Researcher: The binder covers a face of β-sheet on a PLAT domain-containing protein from a Flavobacteriales bacterium, where hydrophobic side chains lie among arginines and aspartates.

The target sequence is: MNNLLTATLILAYLFLATACTKEQPEGDHAADITFRTDSSFTWRNDTVPLSDTLHIGINVSKGSDDIRSFFVDVAYDNGPRLRQDSVHVDSDPFTFVKTVITRDQAGTETWWFSVREYDGDITQRALTLTAQ

The starting minibinder, 74 residues long, is: DDDDDFWDVLTYEGKNYFFYQVKKDGGYRIYIFEIDDPQNIKIDIDKALLVIDVTNISEYEIGKKKLEYVKLLQ

Structure prediction before any mutation:
């Protein structure tokens, strides 16, 4: 069922990011997505200025299977995820820097970073920025 | 294999569900998972709660079916 009419987003949603991961230890380890925290990178949920330029630095390391693809999506407020980047990945580790120009009206933007492994497994992490 | 991977998260009545949707044979295959943290997601494709193939369906109808399936998984 597609839910695009009035409920452009069918979701009433909000959760705090909890970075607690309970990975399977024996040879079934998911890929790992981490954010660069050195100076000037945005790396956590935060309040940001309108129409500002930010950089999110992403490091990806493979788990038990090789990384196939990396994706970046953004969702504004409770809107749908809109694909921004699709990358075929041939390396481990894989690094990526996303330049973000924050929205020009108050609200939220959630940036999603996704990895697809060759075995079909998926890992995603998100950052929510509140622009004001 | 390809670039038509679509995903979405739906929270319903305190539970979080991850939807993974791929093109298949003129339609879509939809995988549904229950997840803990909607901002830190790890999916084992072999552990879907439900796998559904749909054809000849609009985006509105797909969204409506996703909600129906979540309601049934309660």
């Amino acid at each position: 069922m597609n839910n695009l009419l009035t409920a452009t987003l069918i979701l009433a949603y909000l959760f705090l990011a909890t970075a607690c991961t309970k990975e399977q230890p024996e040879g079934d380890h998911a890929a790992d997505i981490t954010f660069r925290t050195d100076s000037s990178f945005t790396w956590r949920n935060d309040t940001v200025p309108l129409s500002d330029t930010l950089h999110i630095g992403i490091n990806v390391s493979k788990g038990s299977d090789d990384i196939r693809s990396f994706f970046v999506d953004v969702a504004y407020d409770n809107g749908p995820r809109l694909r921004q980047d699709s990358v075929h990945v041939d390396s481990d580790p894989f690094t990526f820097v996303k330049t973000v120009i924050t929205r020009d009206q108050a609200g939220t933007e959630t940036w999603w970073f996704s990895v697809r492994e060759y075995d079909g497994d998926i890992t995603q992490r998100a950052l929510t920025l509140t622009a004001q | 294999d390809d670039d038509d991977d679509f995903w979405d998260v739906l929270t319903y009545e305190g539970k979080n569900y991850f939807f993974y949707q791929v093109k298949k044979d003129g339609g879509y295959r939809i995988y549904i998972f229950e997840i803990d943290d909607p901002q830190n997601i790890k999916i084992d494709i072999d552990k879907a709660l439900l796998v559904i193939d749909v054809t000849n369906i609009s985006e509105y109808e797909i969204g409506k079916k996703k909600l129906e399936y979540v309601k049934l998984l309660q």

How do the two meet?

Modeller: Binder strand 4 pairs with the target strand carrying I122 and Q124, while strands 1 and 2 lay side chains across the sheet. Every structure and every change in binding here comes from prediction, not measurement.

Researcher: The binder's I41, on strand 4, rests against target W112 and Q124 and pairs with the Q124 backbone. Gain, loss or no change from I41V?

Modeller: No real change in predicted binding, so the parent sequence stays. Valine keeps the Q124 interactions but loses W112, and in the shifted pose binder K42 forms a salt bridge with target D32. Isoleucine's extra carbon seems dispensable.

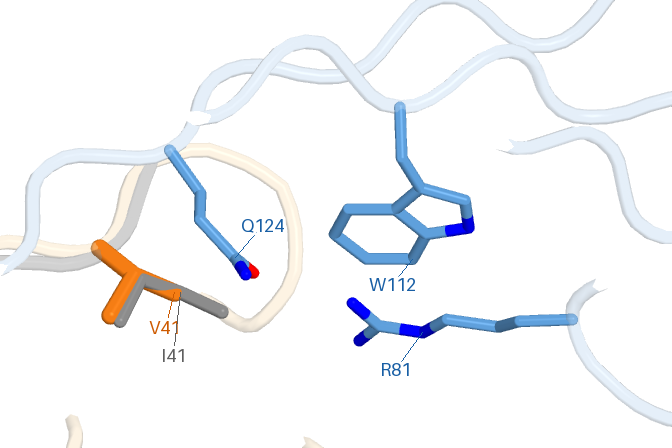
I41V, with the old side chain gray, the new one orange, and target R81, W112 and Q124 blue. Throughout, dashed lines are the polar contacts of just the one model drawn; the text follows the consensus of the predictions, so the two can differ.

Researcher: On binder strand 2, F18 lies against target I122 and Q124. Is the F18I variant going to bind worse?

Modeller: Yes, far worse in the prediction. Isoleucine only grazes Q124, the binder shifts, and its W7 loses contact with target D73 and S114. The ring probably supplies reach that helps seat the neighbouring strand too.

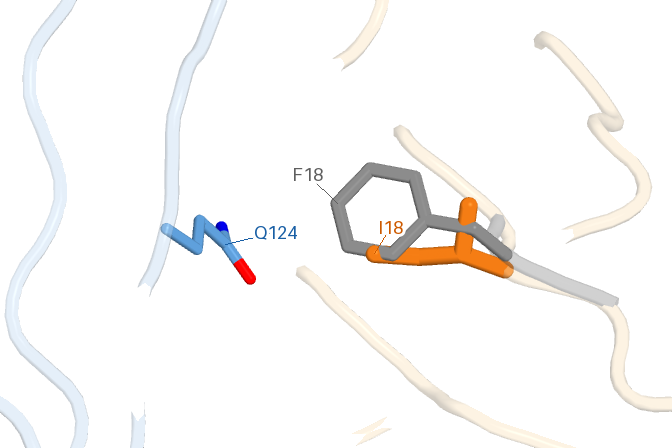
F18I beside target Q124, with the old binder laid onto the new pose.

Researcher: V9E+I41V combines that earlier valine with a mutation on binder strand 1, where V9 just brushes target R81 and W112. Would the pair be worth keeping?

Modeller: No, predicted binding declines sharply, and there is no reliable pose to inspect. Since I41V alone is tolerated, adding the glutamate appears to be the trouble in this parent sequence, perhaps because these surroundings accommodate its charge poorly.

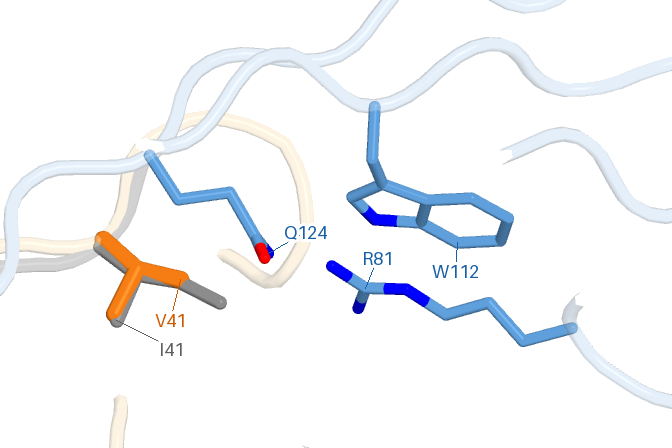
The I41V mutation of V9E+I41V, with target R81, W112 and Q124.

Researcher: I41Q puts an amide where the binder's isoleucine meets target W112 and Q124. Gain, loss or no change?

Modeller: A large predicted loss. The binder cannot be placed with confidence, so contacts offer no explanation. Glutamine is polar and lacks the β-branching shared by isoleucine and valine, which may help hold this strand in shape for pairing.

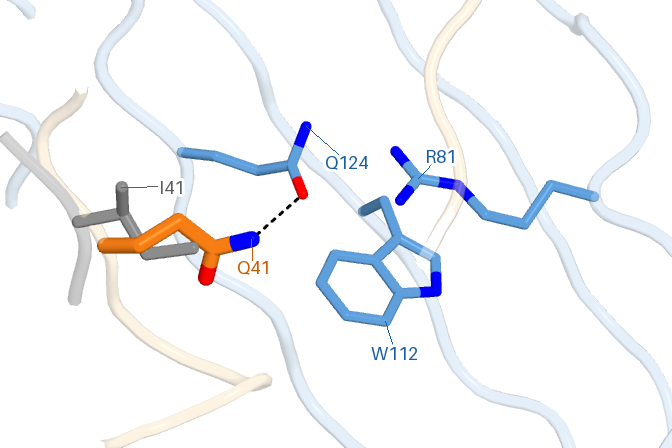
I41Q with target R81, W112 and Q124.

Researcher: V9T+I41T puts threonine at both binder positions next to target W112. Does this variant bind worse?

Modeller: Yes, it is predicted to. T41 keeps only its backbone pairing with target Q124, and T9 skims W112 and Q124. The pose shifts, gaining some contacts through binder P38 and K42, but W7 loses its hydrogen bond to target D73 and F18 leaves Q124. Added polarity may be the cost, though neither mutation can be blamed alone.

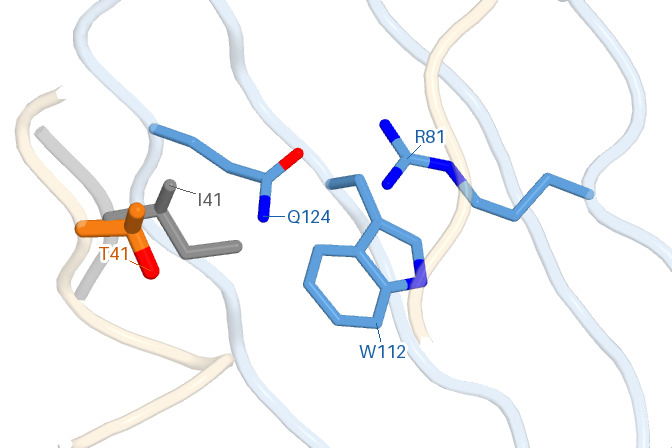
The I41T mutation of V9T+I41T, with target R81, W112 and Q124.

Researcher: Binder I57, in a loop, and I62, in the helix, make no lasting contact with the target. If I57M+I62A were adopted, would it help?

Modeller: Not especially; computed binding barely changes. The pose moves, but neither new residue settles against the target, which probably explains the indifference.

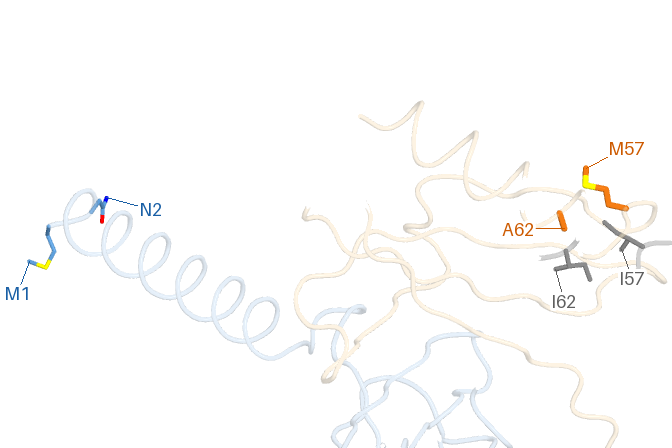
I57M+I62A with target M1 and N2.

Researcher: The binder's terminal D1 lightly touches target R68, and I41 still sits against W112 and Q124. Gain, loss or no change from D1E+I41L?

Modeller: A predicted loss. E1 finds no steady partner, and L41 keeps Q124 but loses W112. As the binder shifts, its K42 trades target A31 for D32 and T123, and its F18 comes off I122. Valine gives up W112 harmlessly, so leucine's shape is a likelier cause, but D1E may contribute.

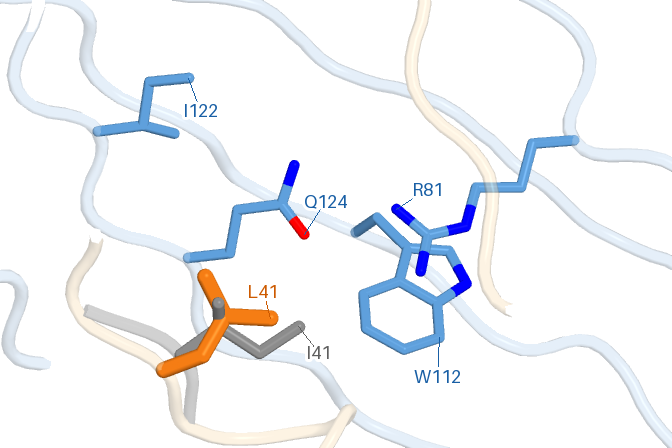
The I41L mutation of D1E+I41L, with target R81, W112, I122 and Q124.

Researcher: Y20, on binder strand 2, hydrogen-bonds to target R116 and leans on I122. Is the Y20I variant going to bind worse?

Modeller: No, about equally, as modelled. The pose adjusts and the hydrogen bond goes, but isoleucine still covers I122. That nonpolar contact may be enough here.

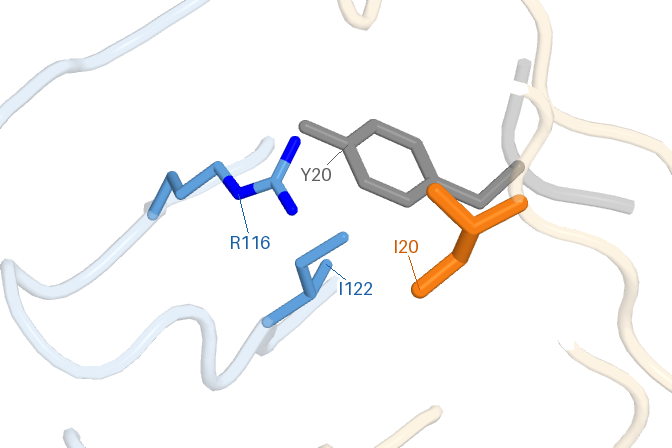
Y20I with target R116 and I122.

Researcher: W7, on binder strand 1, nestles among target F71, R81, S114, I122 and Q124 and hydrogen-bonds to D73. Would W7F be worth keeping?

Modeller: Yes, predicted binding improves, and this becomes the parent sequence. Phenylalanine retains F71, S114 and I122 without the hydrogen bond. In the shifted pose, binder D5 reaches target F71 and K42 bridges to D32, although I41 leaves W112. The smaller ring may let the binder settle more comfortably over the hydrophobic patch.

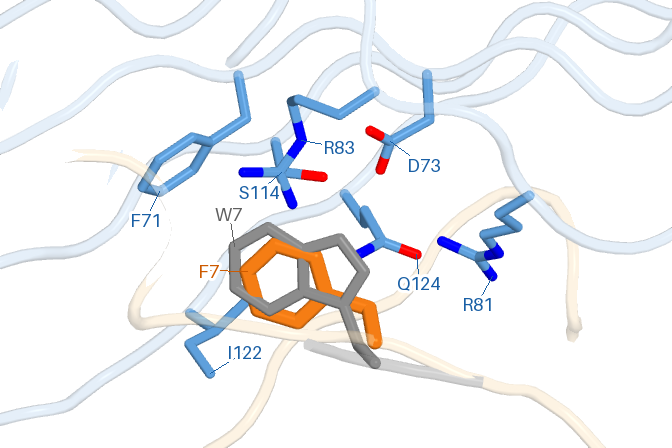
W7F among target F71, D73, R81, R83, S114, I122 and Q124.

Researcher: With F7 in place, binder F18 still contacts target I122 and Q124. Gain, loss or no change from F18L?

Modeller: A loss, by the prediction. Leucine makes only glancing contact with target R81 and Q124. Binder F7 picks up both of those, but I45 loses its backbone hydrogen bond to target D121. As with isoleucine, an aliphatic side chain seems unable to match the ring's reach to I122.

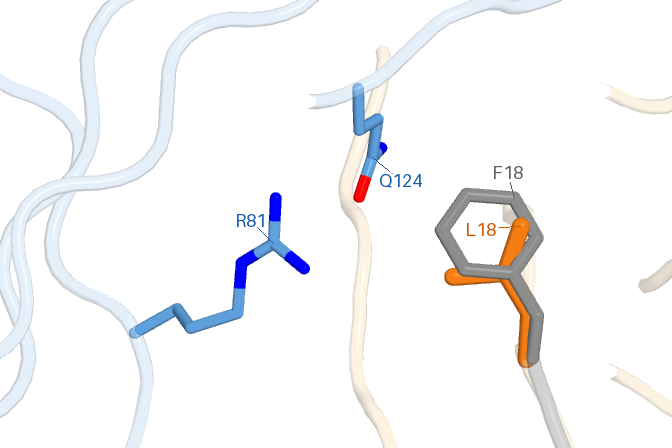
F18L near target R81 and Q124, with the old binder laid onto the new pose.

Researcher: D5, on binder strand 1, now forms salt bridges with target R68 and R116, touches F71 and bonds through its backbone to R83. Binder I41 lies along target Q124. Is D5E+I41V going to bind worse?

Modeller: No, it is predicted to bind better, and both mutations join F7 in the parent sequence. E5 keeps the same partners, while V41 retains just the backbone pairing. Binder D3 gains contact with target R83, and I45 loses its bond to D121. Glutamate's length may ease the salt bridges, but the contacts don't show that, and neither mutation is isolated in this background.

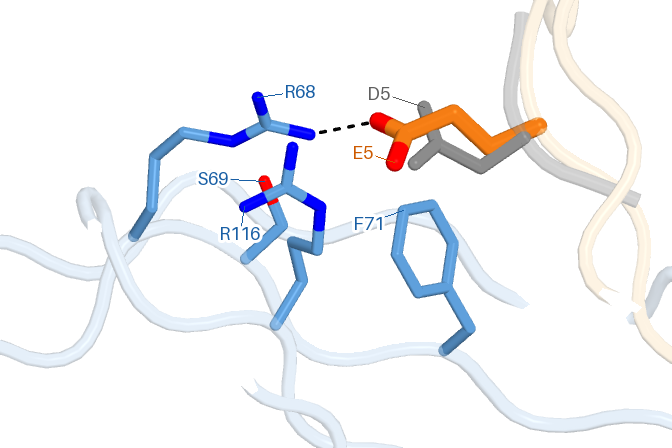
The D5E mutation of D5E+I41V, with target R68, S69, F71 and R116.

Researcher: In this parent sequence, binder V9 rests on target W112. If V9E were adopted now, would it be worth keeping?

Modeller: Not especially; predicted binding barely changes, so valine stays. E9 keeps W112 and forms a salt bridge with target R81, while binder F7 and P38 add contacts nearby. Yet E9 with V41 fares very badly alongside the original D5 and W7. Perhaps the smaller F7 leaves room for the charge to find a partner.

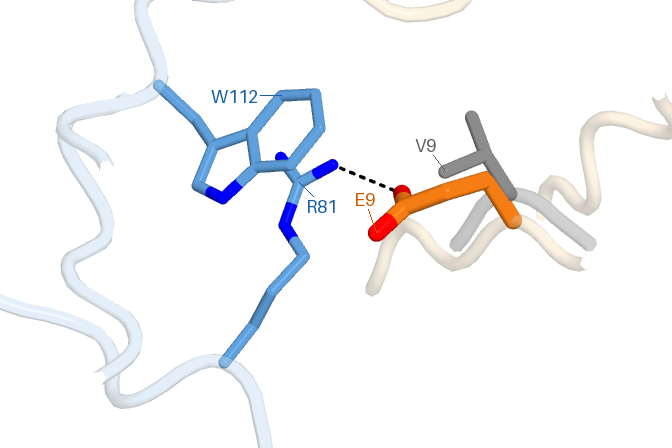
V9E with target R81 and W112.

Researcher: Binder F7 sits on target F71, S114 and I122. Gain, loss or no change from F7N?

Modeller: A large loss in computed binding. Asparagine hydrogen-bonds to S114 but gives up F71 and I122, and binder D3 and K42 loosen their hold on target R83 and A31. A small polar group apparently cannot replace the ring's hydrophobic cover.

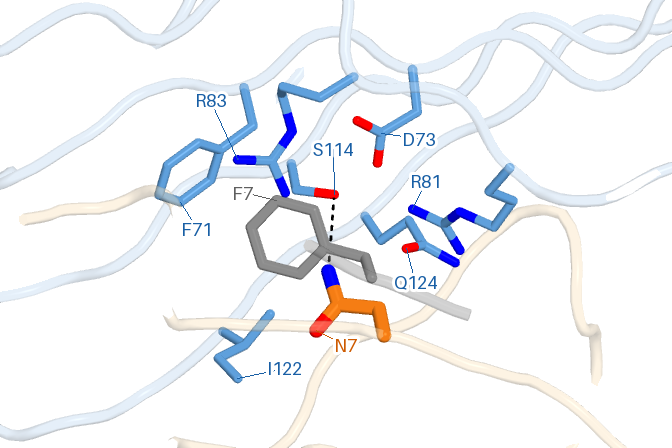
F7N among target F71, D73, R81, R83, S114, I122 and Q124.

Researcher: Binder Y20 lies against target R116 and I122, hydrogen-bonding to the arginine, while loop residue D44 sits near the target's similarly charged D28 and D121. Will Y20F+D44P bind worse?

Modeller: No, about equally in the prediction, so neither is carried forward. F20 keeps both neighbours without the hydrogen bond, and P44 hardly meets D121. Binder E5 and F7 settle against target R116, while some other contacts lapse. Relief of repulsion might offset those losses, or both mutations may matter little.

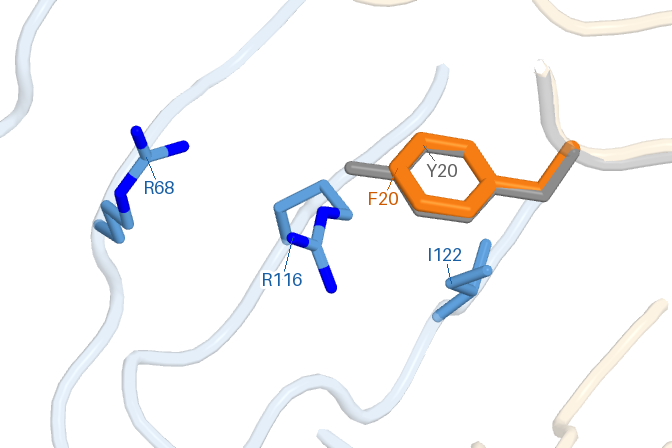
The Y20F mutation of Y20F+D44P, with target R68, R116 and I122.

Researcher: I45, in that binder loop, touches target G120. Is I45S worth adopting?

Modeller: Not especially; expected binding is much the same. Serine keeps G120 and adds hydrogen bonds to target D121 and the D119 backbone, while binder Y20 and K42 lose packing against R116 and A30. Hydrogen bonds in a loop may earn little because they compete with water.

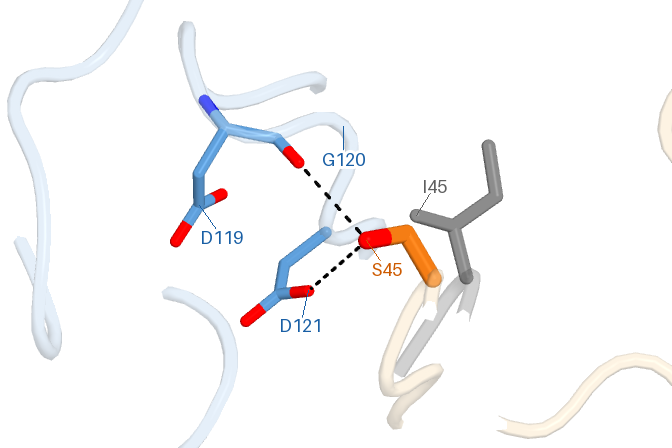
I45S with target D119, G120 and D121.

Researcher: F7K replaces the binder's ring over target F71, S114 and I122 with lysine. Gain, loss or no change?

Modeller: A large predicted loss, with no dependable pose. Lysine probably covers the hydrophobic patch poorly, and it brings positive charge to a surface already rich in arginine.

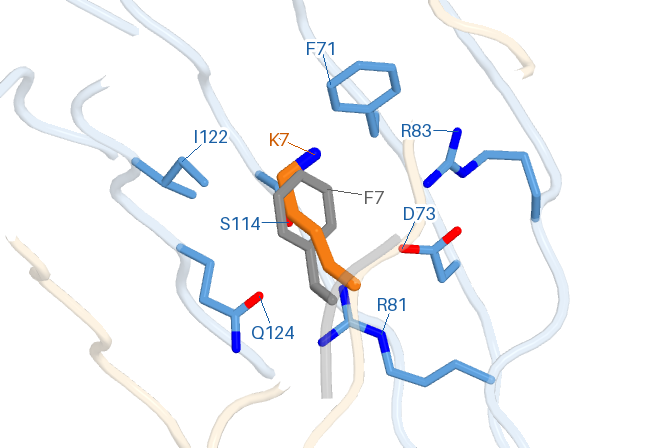
F7K among target F71, D73, R81, R83, S114, I122 and Q124.

Researcher: Which design comes out best overall?

Modeller: The one carrying D5E+W7F+I41V, which has a confidently modelled interface and is predicted to bind far better than the start.

Its sequence is: DDDDEFFDVLTYEGKNYFFYQVKKDGGYRIYIFEIDDPQNVKIDIDKALLVIDVTNISEYEIGKKKLEYVKLLQ

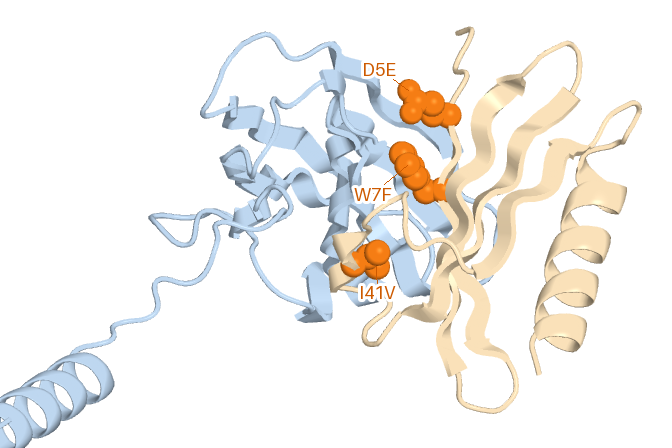
The whole final complex, with the target pale blue, the binder pale orange and the side chains changed by D5E+W7F+I41V as orange spheres.

Researcher: What does this target want from a binder?

Modeller: The predictions favor phenylalanine at binder position 7, over target F71, S114 and I122, and another at 18, also reaching I122. They favor an acid at 5 between target R68 and R116, with glutamate doing well alongside V41. Binder positions 39, 41 and 43 pair backbones with target A126, Q124 and I122, and 41 seems best served by nonpolar, β-branched valine or isoleucine.

Binder positions 20, 44, 45, 57 and 62 tolerate the substitutions tried, and extra hydrogen bonds alone do not promise stronger predicted binding. The choices to avoid are asparagine or lysine at 7, isoleucine or leucine at 18, and glutamine at 41. Threonine and leucine at 41 are suspect too, though seen only in paired mutations. Valine is the safer choice at 9, where glutamate ranges from neutral to very damaging depending on the surrounding sequence.